Target, the protein LDOC1 from Boreoeutheria: MVDELVLLLHALLMRHRALSIENSQLMEQLRLLVCERASLLRQVRPPSCPVPFPETFNGESSRLPEFIVQTASYMLVNENRFCNDAMKVAFLISLLTGEAEEWVVPYIEMDSPILGDYRAFLDEMKQCFGWDDDEDDDDEEEEDDY

Starting design, a 67-residue minibinder: PSLSSADEDEELEALRRKFERIWRFLRRQAKNEGERERAEENLRRFFMEDAEGEERAEDVIEEILAQ

Co-folded model of the target and the binder:
């Protein structure tokens, strides 16, 4: 009878509405859990990180030695986050700005093999931005005994 | 704090471009879905550590990863 079809339709509509409400509630709960997770991760961070987060590098040659030391030190104390060379290179690239950021773009577009080789990537940076160790050229020291 | 909307938009676009470039090559390096998920999580941490306190930066990152 038509009355039975109307009752069935009503039951289906109520079920659909209930599922839609549950879906909306689950989406809101997910959003809240993502926010809570982010907040808890900030709280669980060690209160004293032995190595500060590295500074960005904009391509100034005089700043390259400090960038390499800061990033290497950070990676050494956080080895669990840097499980392979691609992740190390990704970390370096994330810190590049200005001219250095523009410099790396062709390497990424070509899928250069240095993206998977941390030492090769550092060597390329040193060549392109002119790593200068000012103390290597001054091996002669005179003793001043006065 | 009152921040210029145009300046924030430029910073967010710079973040988006940098994140997309890095994510693209990391995806190609991953051998399987497990490595891809690890790269995703670690890249999220790299940028969220640097973008501390910027809720809009987090939205951009999640948008790219959902693609």
């Amino acid at each position: 009878m038509v009355d039975e079809l109307v009752l069935l339709l009503h039951a289906l509509l109520m079920r659909h509405r209930a599922l839609s409400i549950e879906n909306s509630q689950l989406m809101e709960q997910l959003r809240l859990l993502v926010c809570e997770r982010a907040s808890l991760l900030r709280q669980v961070r060690p209160p004293s990180c032995p190595v500060p987060f590295p500074e960005t590098f904009n391509g100034e040659s005089s700043r390259l030695p400090e960038f390499i030391v800061q990033t290497a030190s950070y990676m050494l104390v956080n080895e669990n986050r840097f499980c392979n060379d691609a992740m190390k290179v990704a970390f370096l690239i994330s810190l590049l700005t200005g001219e250095a950021e523009e410099w790396v773009v062709p390497y990424i577009e070509m899928d250069s093999p240095i993206l998977g080789d941390y030492r090769a990537f550092l060597d390329e940076m040193k060549q392109c931005f002119g790593w200068d160790d000012d103390e290597d050229d001054d091996d002669e020291e005179e003793e001043d005994d006065y | 704090p009152s921040l210029s909307s145009a300046d924030e938009d430029e910073e967010l676009e710079a973040l988006r471009r940098k994140f997309e470039r890095i994510w693209r090559f990391l995806r190609r390096q991953a051998k399987n879905e497990g490595e891809r998920e690890r790269a995703e999580e670690n890249l999220r941490r790299f940028f969220m550590e640097d973008a501390e306190g910027e809720e809009r930066a987090e939205d951009v990152i999640e948008e790219i990863l959902a693609q």

The site is largely helical. Target residues Ala86, Met87, Ala90, Phe91 and Ile93 form a nonpolar surface that extends to Val105, Ile108 and Leu115 and to the loop residues Phe53 and Phe82, with polar groups supplied by Arg81, Ser94, Glu101 and Asp111. The binder meets this surface with its first two helices.

All structures and outcomes here are computed, with each effect judged by the score of a predicted interface and none tested by experiment. Each round modifies the parent sequence, meaning the best design so far. Substitutions always refer to the binder.

## Round 1: Lys18→Asn, Asn42→Trp and Asp50→Trp

Lys18, in the first helix, hydrogen-bonds to the backbone of target Ser94 and Leu96 and lies against Glu101. In the second helix, Asn42 touches target Met87 and Asp50 touches target Phe53. Replacing all three gives a design that is far inferior by the score and cannot be placed reliably on the target. Asparagine may be too short to make the lysine's hydrogen bonds, although either bulky tryptophan could also be responsible.

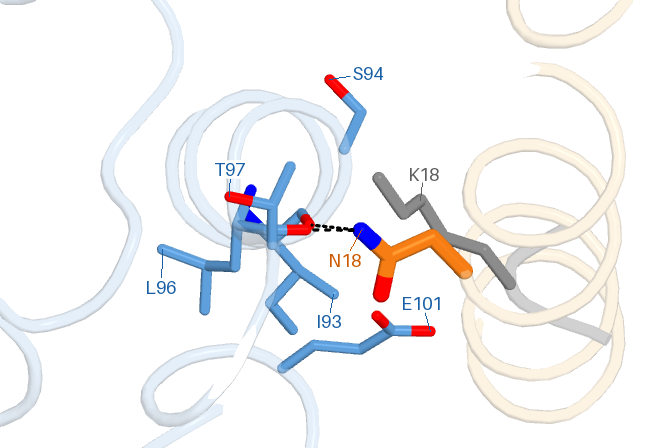
Lys18→Asn is shown with the old side chain in gray, the new one in orange, and target residues including Ser94, Leu96 and Glu101 in blue. Throughout, dashed lines are the polar contacts of just the one model drawn; only those that persist from model to model count as bonds in the text.

## Round 2: Phe47→Ala

Phe47, in the second helix, rests against target Ser94. With alanine here, the design is predicted to bind much more weakly, and no dependable complex emerges. The Ser94 contact seems too modest to explain this, so the ring may also support the packing of the binder's own helices.

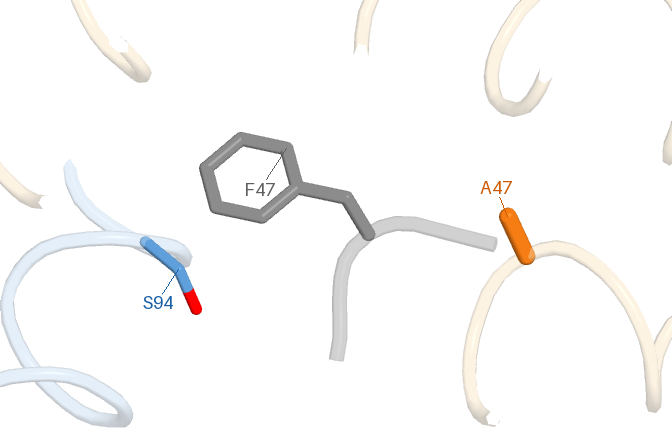
Phe47→Ala is overlaid on the parent's pose beside target Ser94.

## Round 3: Ile22→Thr

Ile22 projects from the first helix onto target Ala90, Ile93 and Ser94. The threonine variant is far inferior by the score, and its position on the target is uncertain. Threonine keeps the branched shape but is smaller and carries a hydroxyl, which probably suits this mostly nonpolar patch poorly.

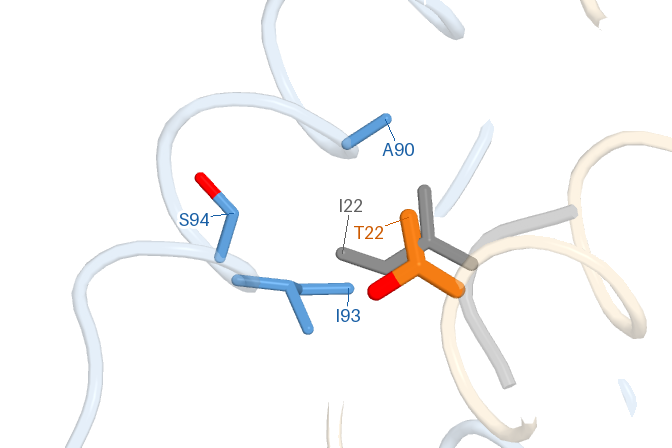
Ile22→Thr appears with target Ala90, Ile93 and Ser94.

## Round 4: Glu49→Trp

Glu49, in the second helix, lies against target Phe53. Tryptophan at this position makes predicted binding much weaker and leaves the binding mode unresolved. An aromatic neighbour evidently does not guarantee that a ring will fit. The added bulk or the lost charge may matter, but the contacts do not distinguish them.

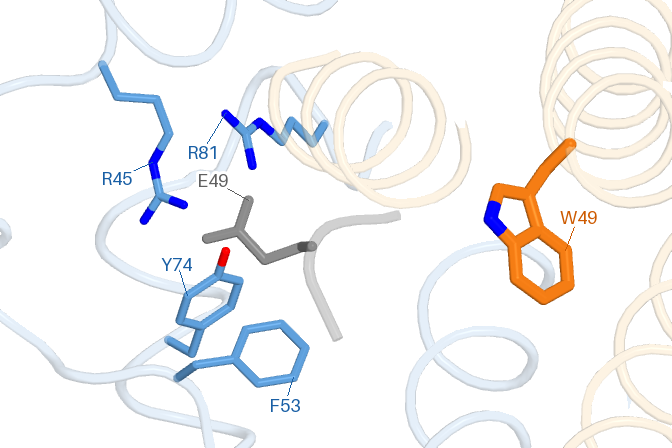
Glu49→Trp is superimposed on the parent's pose near target Phe53, Tyr74 and Arg81.

## Round 5: Phe25→Leu, Glu41→Val and Phe46→Arg

Phe25, in the first helix, covers target Ala90, Ile93 and Leu115. In the second, Glu41 has no consistent partner, while Phe46 sits among target Phe82, Met87 and Phe91. The combination is inferior by the score, so the starting design remains the parent sequence.

Leu25 retains only target Leu115, and Val41 grazes target Arg42. Arg46 lies against target Phe53 and Phe91 and hydrogen-bonds to Ser94, but no longer reaches Phe82 or Met87. Binder Asn42 and Asp50 also lose their contacts. The new hydrogen bonds plausibly fail to repay the lost nonpolar packing, though no substitution can be singled out.

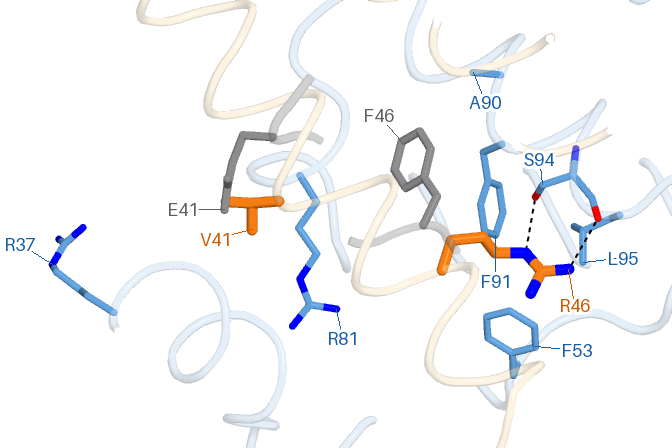
Phe46→Arg and Glu41→Val are drawn with target residues including Phe53, Phe91 and Ser94.

## Round 6: Glu10→Ala and Phe25→Ile

Both positions are in the first helix, where Glu10 makes no persistent contact and Phe25 meets target Ala90, Ile93 and Leu115. This pair is predicted to bind more tightly, and both substitutions enter the parent sequence.

Ala10 still has no regular partner, while Ile25 settles against target Ile108 and Leu115. Binder Phe19 takes over from Phe47 in touching target Ser94, and binder Phe46 and Asp50 ease away from target Met87 and Phe53, respectively. Isoleucine may allow the helix to sit better, or alanine may stabilize it; the effects cannot be separated.

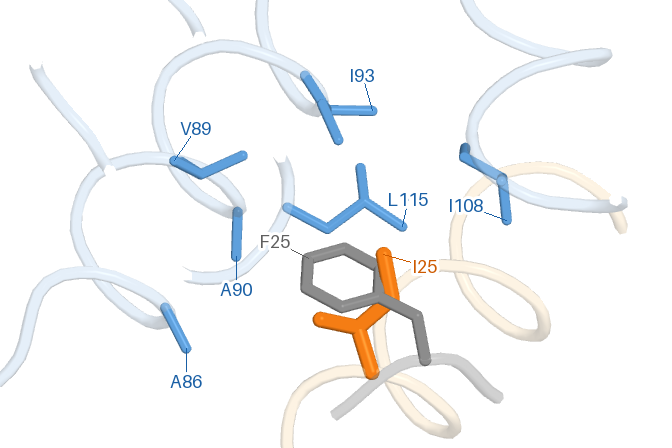
Phe25→Ile is shown among target Ala90, Ile93, Ile108 and Leu115.

## Round 7: Asn42→Asp

In the new parent sequence, binder Asn42 lies against target Arg81 and hydrogen-bonds to its backbone. Aspartate proves far inferior by the score, with no trustworthy placement of the binder. Since the two side chains are nearly the same size, the likely cause is the loss of the amide's hydrogen-bond donor or the arrival of a negative charge near a backbone carbonyl.

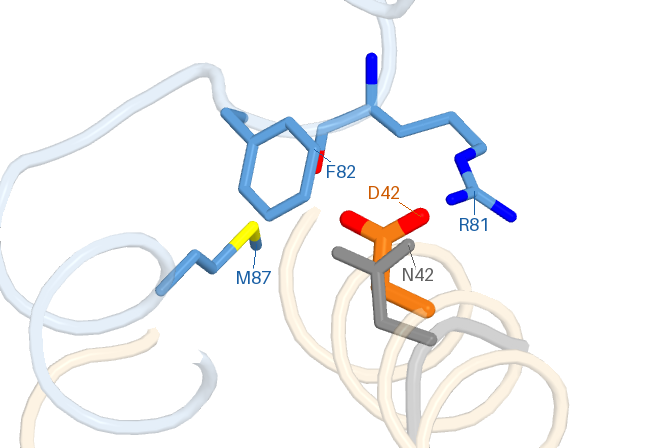
Asn42→Asp is laid over the parent's pose next to target Arg81, Phe82 and Met87.

## Round 8: Lys18→Tyr and Ile25→Thr

Lys18 bonds to the target backbone at Ser94 and Leu96, and Ile25 contacts target Ile108 and Leu115. The double variant is predicted to bind far more weakly, and its complex is poorly defined. Tyrosine probably cannot imitate the lysine's ammonium group, while threonine would bring a hydroxyl between aliphatic side chains. Either could account for the loss.

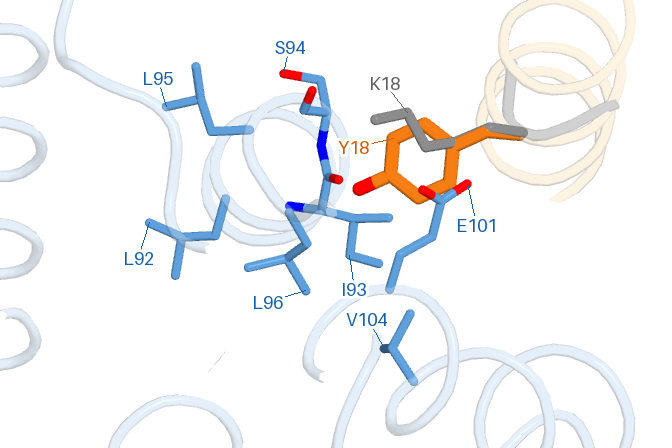
Lys18→Tyr is overlaid on the parent's pose with target Ser94, Leu96 and Glu101.

## Round 9: Leu26→Tyr and Arg28→Lys

In the first helix, Leu26 fits against target Ala86, Met87 and Ala90, and Arg28 forms a salt bridge with target Asp111. By the score, the result is far inferior.

Lys28 preserves the salt bridge, and binder Arg21 gains one with target Glu101. Tyr26 keeps target Met87 and Ala90 but loses Ala86. Suspicion therefore falls on the larger, more polar tyrosine, although it is not tested alone.

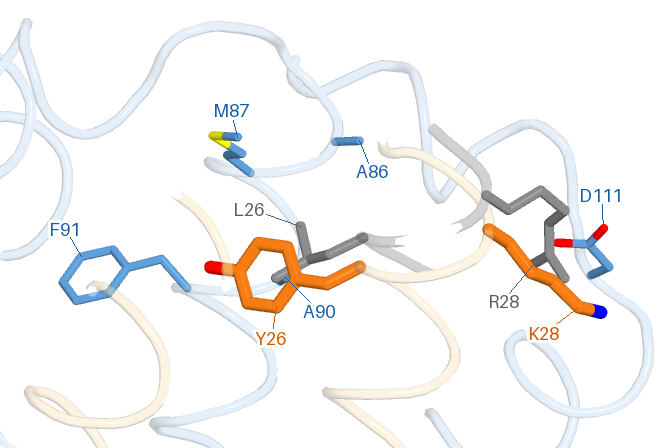
Leu26→Tyr and Arg28→Lys appear with target Ala86, Met87, Ala90 and Asp111.

## Round 10: Lys18→Trp and Asp50→Asn

Lys18 engages the backbone of target Ser94 and Leu96, whereas Asp50 now only brushes target Phe53, Ser94 and Leu95. Predicted binding is much weaker after these substitutions, and the binder finds no convincing orientation. Loss of the lysine's hydrogen bonds seems the likelier cause, but a contribution from Asn50 cannot be excluded.

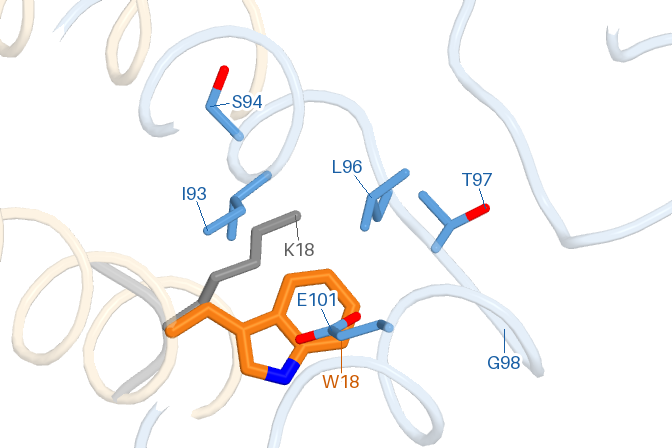
Lys18→Trp is superimposed on the parent's pose beside target Ser94, Leu96 and Glu101.

## Round 11: Lys18→Arg

Here Lys18 alone is exchanged, keeping a positive charge where it meets target Ser94, Leu96 and Glu101. The variant is far inferior by the score and yields no reliable complex. Charge thus appears insufficient: the target's backbone carbonyls may accommodate lysine's compact ammonium group better than arginine's broad, flat guanidinium.

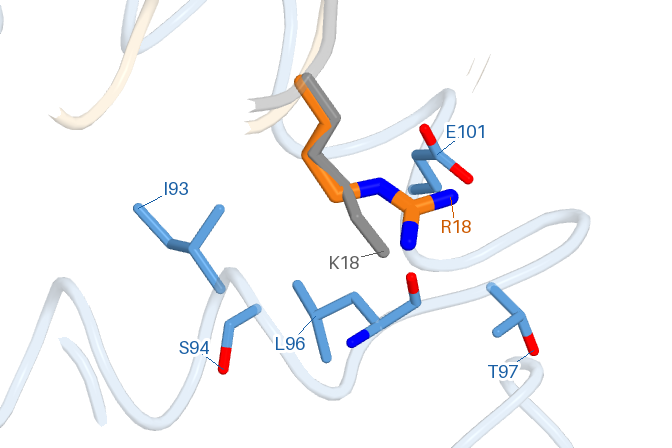
Lys18→Arg is placed on the parent's pose with target Ser94, Leu96 and Glu101.

## Round 12: Arg21→Phe, Ile22→Val and Arg38→His

Arg21 lies along target Val105 and Ile108, and Ile22 against target Ala90, Ile93 and Ser94. Arg38, in the second helix, touches target Met87. This design is predicted to bind much more weakly, and its contacts cannot be assigned with confidence. Valine may underfill the space at position 22, or the rigid rings may substitute poorly for flexible arginines.

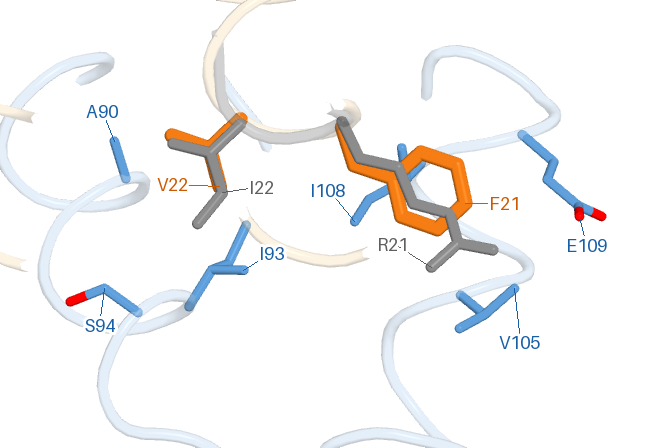
Ile22→Val and Arg21→Phe are shown with target Ala90, Ile93, Val105 and Ile108.

## Round 13: Ile22→Val and Gln29→Ile

Ile22 occupies the patch around target Ala90 and Ile93, and Gln29, two turns along the helix, touches target Ala86. The pair is far inferior by the score, with no well-defined binding mode. Every variant that shortens Ile22 has fared badly, suggesting that its full volume matters, although valine is only tried alongside other substitutions.

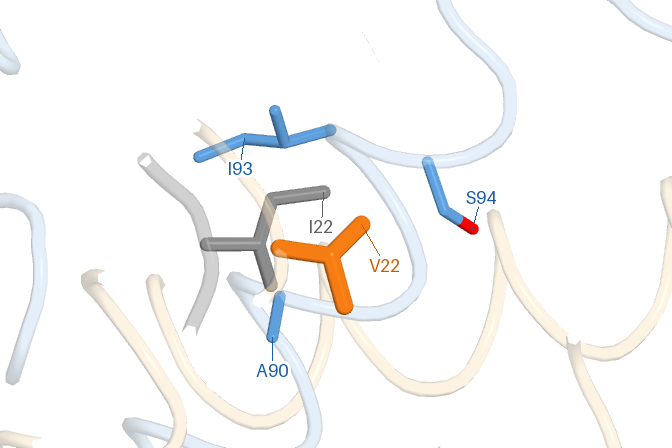
Ile22→Val is overlaid on the parent's pose against target Ala90, Ile93 and Ser94.

## Round 14: Asp50→Leu

Asp50 makes only glancing contact with target Phe53, Ser94 and Leu95. With leucine in its place, the design is predicted to bind far more tightly and becomes the parent sequence.

Leu50 nestles against target Phe53 and Ser94, and binder Phe46 regains target Met87. The gain belongs to this substitution alone. It probably arises because a carboxylate, which is costly to remove from water, gives way to a similarly shaped hydrocarbon that can cover the aromatic ring.

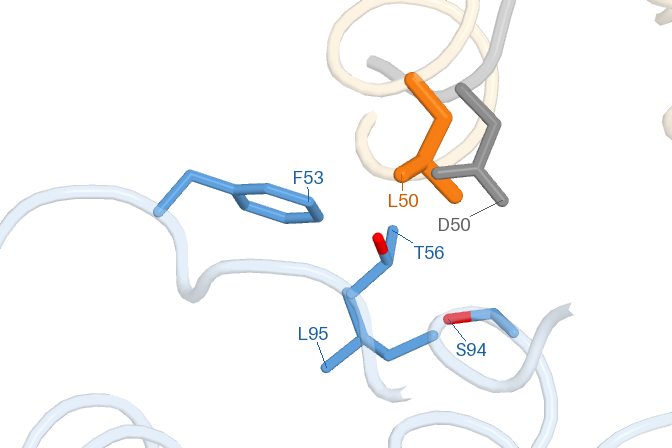
Asp50→Leu is drawn with target Phe53, Thr56, Ser94 and Leu95.

## Round 15: Phe19→Ile and Arg45→Trp

Phe19, in the first helix, touches target Ser94. Binder Arg45, in the second, lies against target Arg81, bringing like charges together. The variant is far inferior by the score.

The binder shifts on the target, with Trp45 against target Arg81, and neither Ile19 nor Leu50 holds target Ser94. Added contacts from binder Arg21 to target Glu101 and from binder Arg28 to target Asp111 do not compensate. Losing the Phe19 ring or adding the bulky indole may cause the displacement, outweighing any relief of charge repulsion.

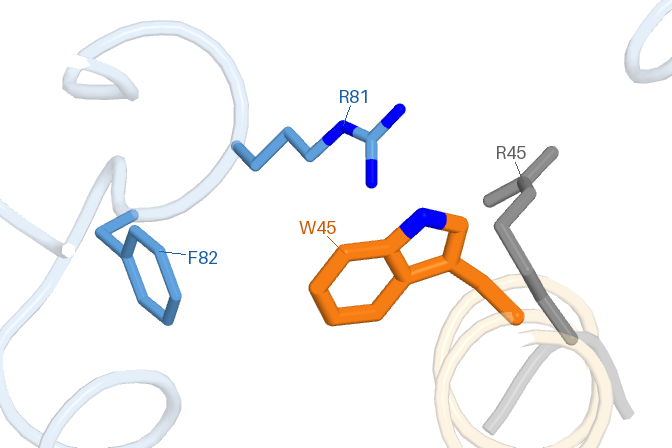
Arg45→Trp is shown near target Arg81 and Phe82, with the parent binder laid onto the variant's pose.

## Round 16: Arg38→Leu, Arg45→Phe and Phe46→Trp

All three positions are in the second helix. Arg38 now touches target Cys83, Arg45 adjoins target Arg81, and Phe46 contacts target Phe53, Phe82, Met87 and Phe91. The combination is superior by the score and is carried forward.

Leu38 spans target Arg81, Cys83 and Met87, and Phe45 meets target Phe53. Trp46 keeps the phenylalanine's partners and adds target Ala90, while binder Ala39 gains target Met87. Broader nonpolar packing and less positive charge near target Arg81 are plausible reasons, but the credit belongs to the set.

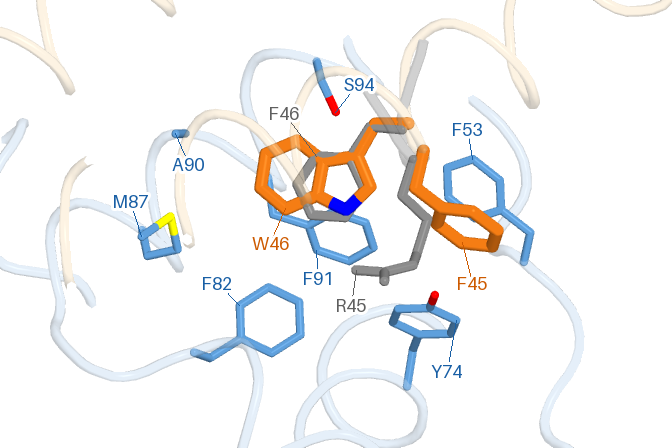
Phe46→Trp and Arg45→Phe appear among target Phe53, Phe82, Met87, Ala90 and Phe91.

## The final design and what the target favors

The best design comes from round 16 and is predicted to bind far more tightly than the starting design, with a confidently modelled interface. It carries Glu10→Ala, Phe25→Ile, Arg38→Leu, Arg45→Phe, Phe46→Trp and Asp50→Leu.

Final sequence: PSLSSADEDAELEALRRKFERIWRILRRQAKNEGERELAEENLRFWFMELAEGEERAEDVIEEILAQ

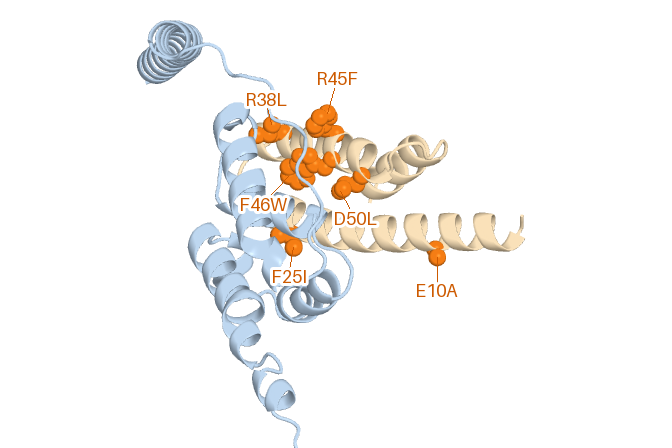
The whole final complex is shown with the target in pale blue, the binder in pale orange, and side chains that differ from the start as orange spheres.

On the binder's first helix, the predictions favor closely fitted aliphatic side chains: Ile22 against target Ala90 and Ile93, Ile25 against target Ile108 and Leu115, and Leu26 against target Ala86, Met87 and Ala90. On the second, they favor nonpolar coverage of the target from Phe53 to Phe82, Met87 and Phe91. Leu50 has the clearest support, while Leu38, Phe45 and Trp46 are supported as a group.

The predictions also favor specific hydrogen-bond donors facing the target backbone, namely Lys18 at target Ser94 and Leu96 and Asn42 at target Arg81. Even their close relatives, arginine and aspartate respectively, are strongly disfavored. Other changes to avoid in the binder are threonine at position 22, alanine at 47 and tryptophan at 49. Combined substitutions argue more tentatively against isoleucine at 19, valine at 22, threonine at 25, tyrosine at 26, tryptophan at 45 and arginine at 46.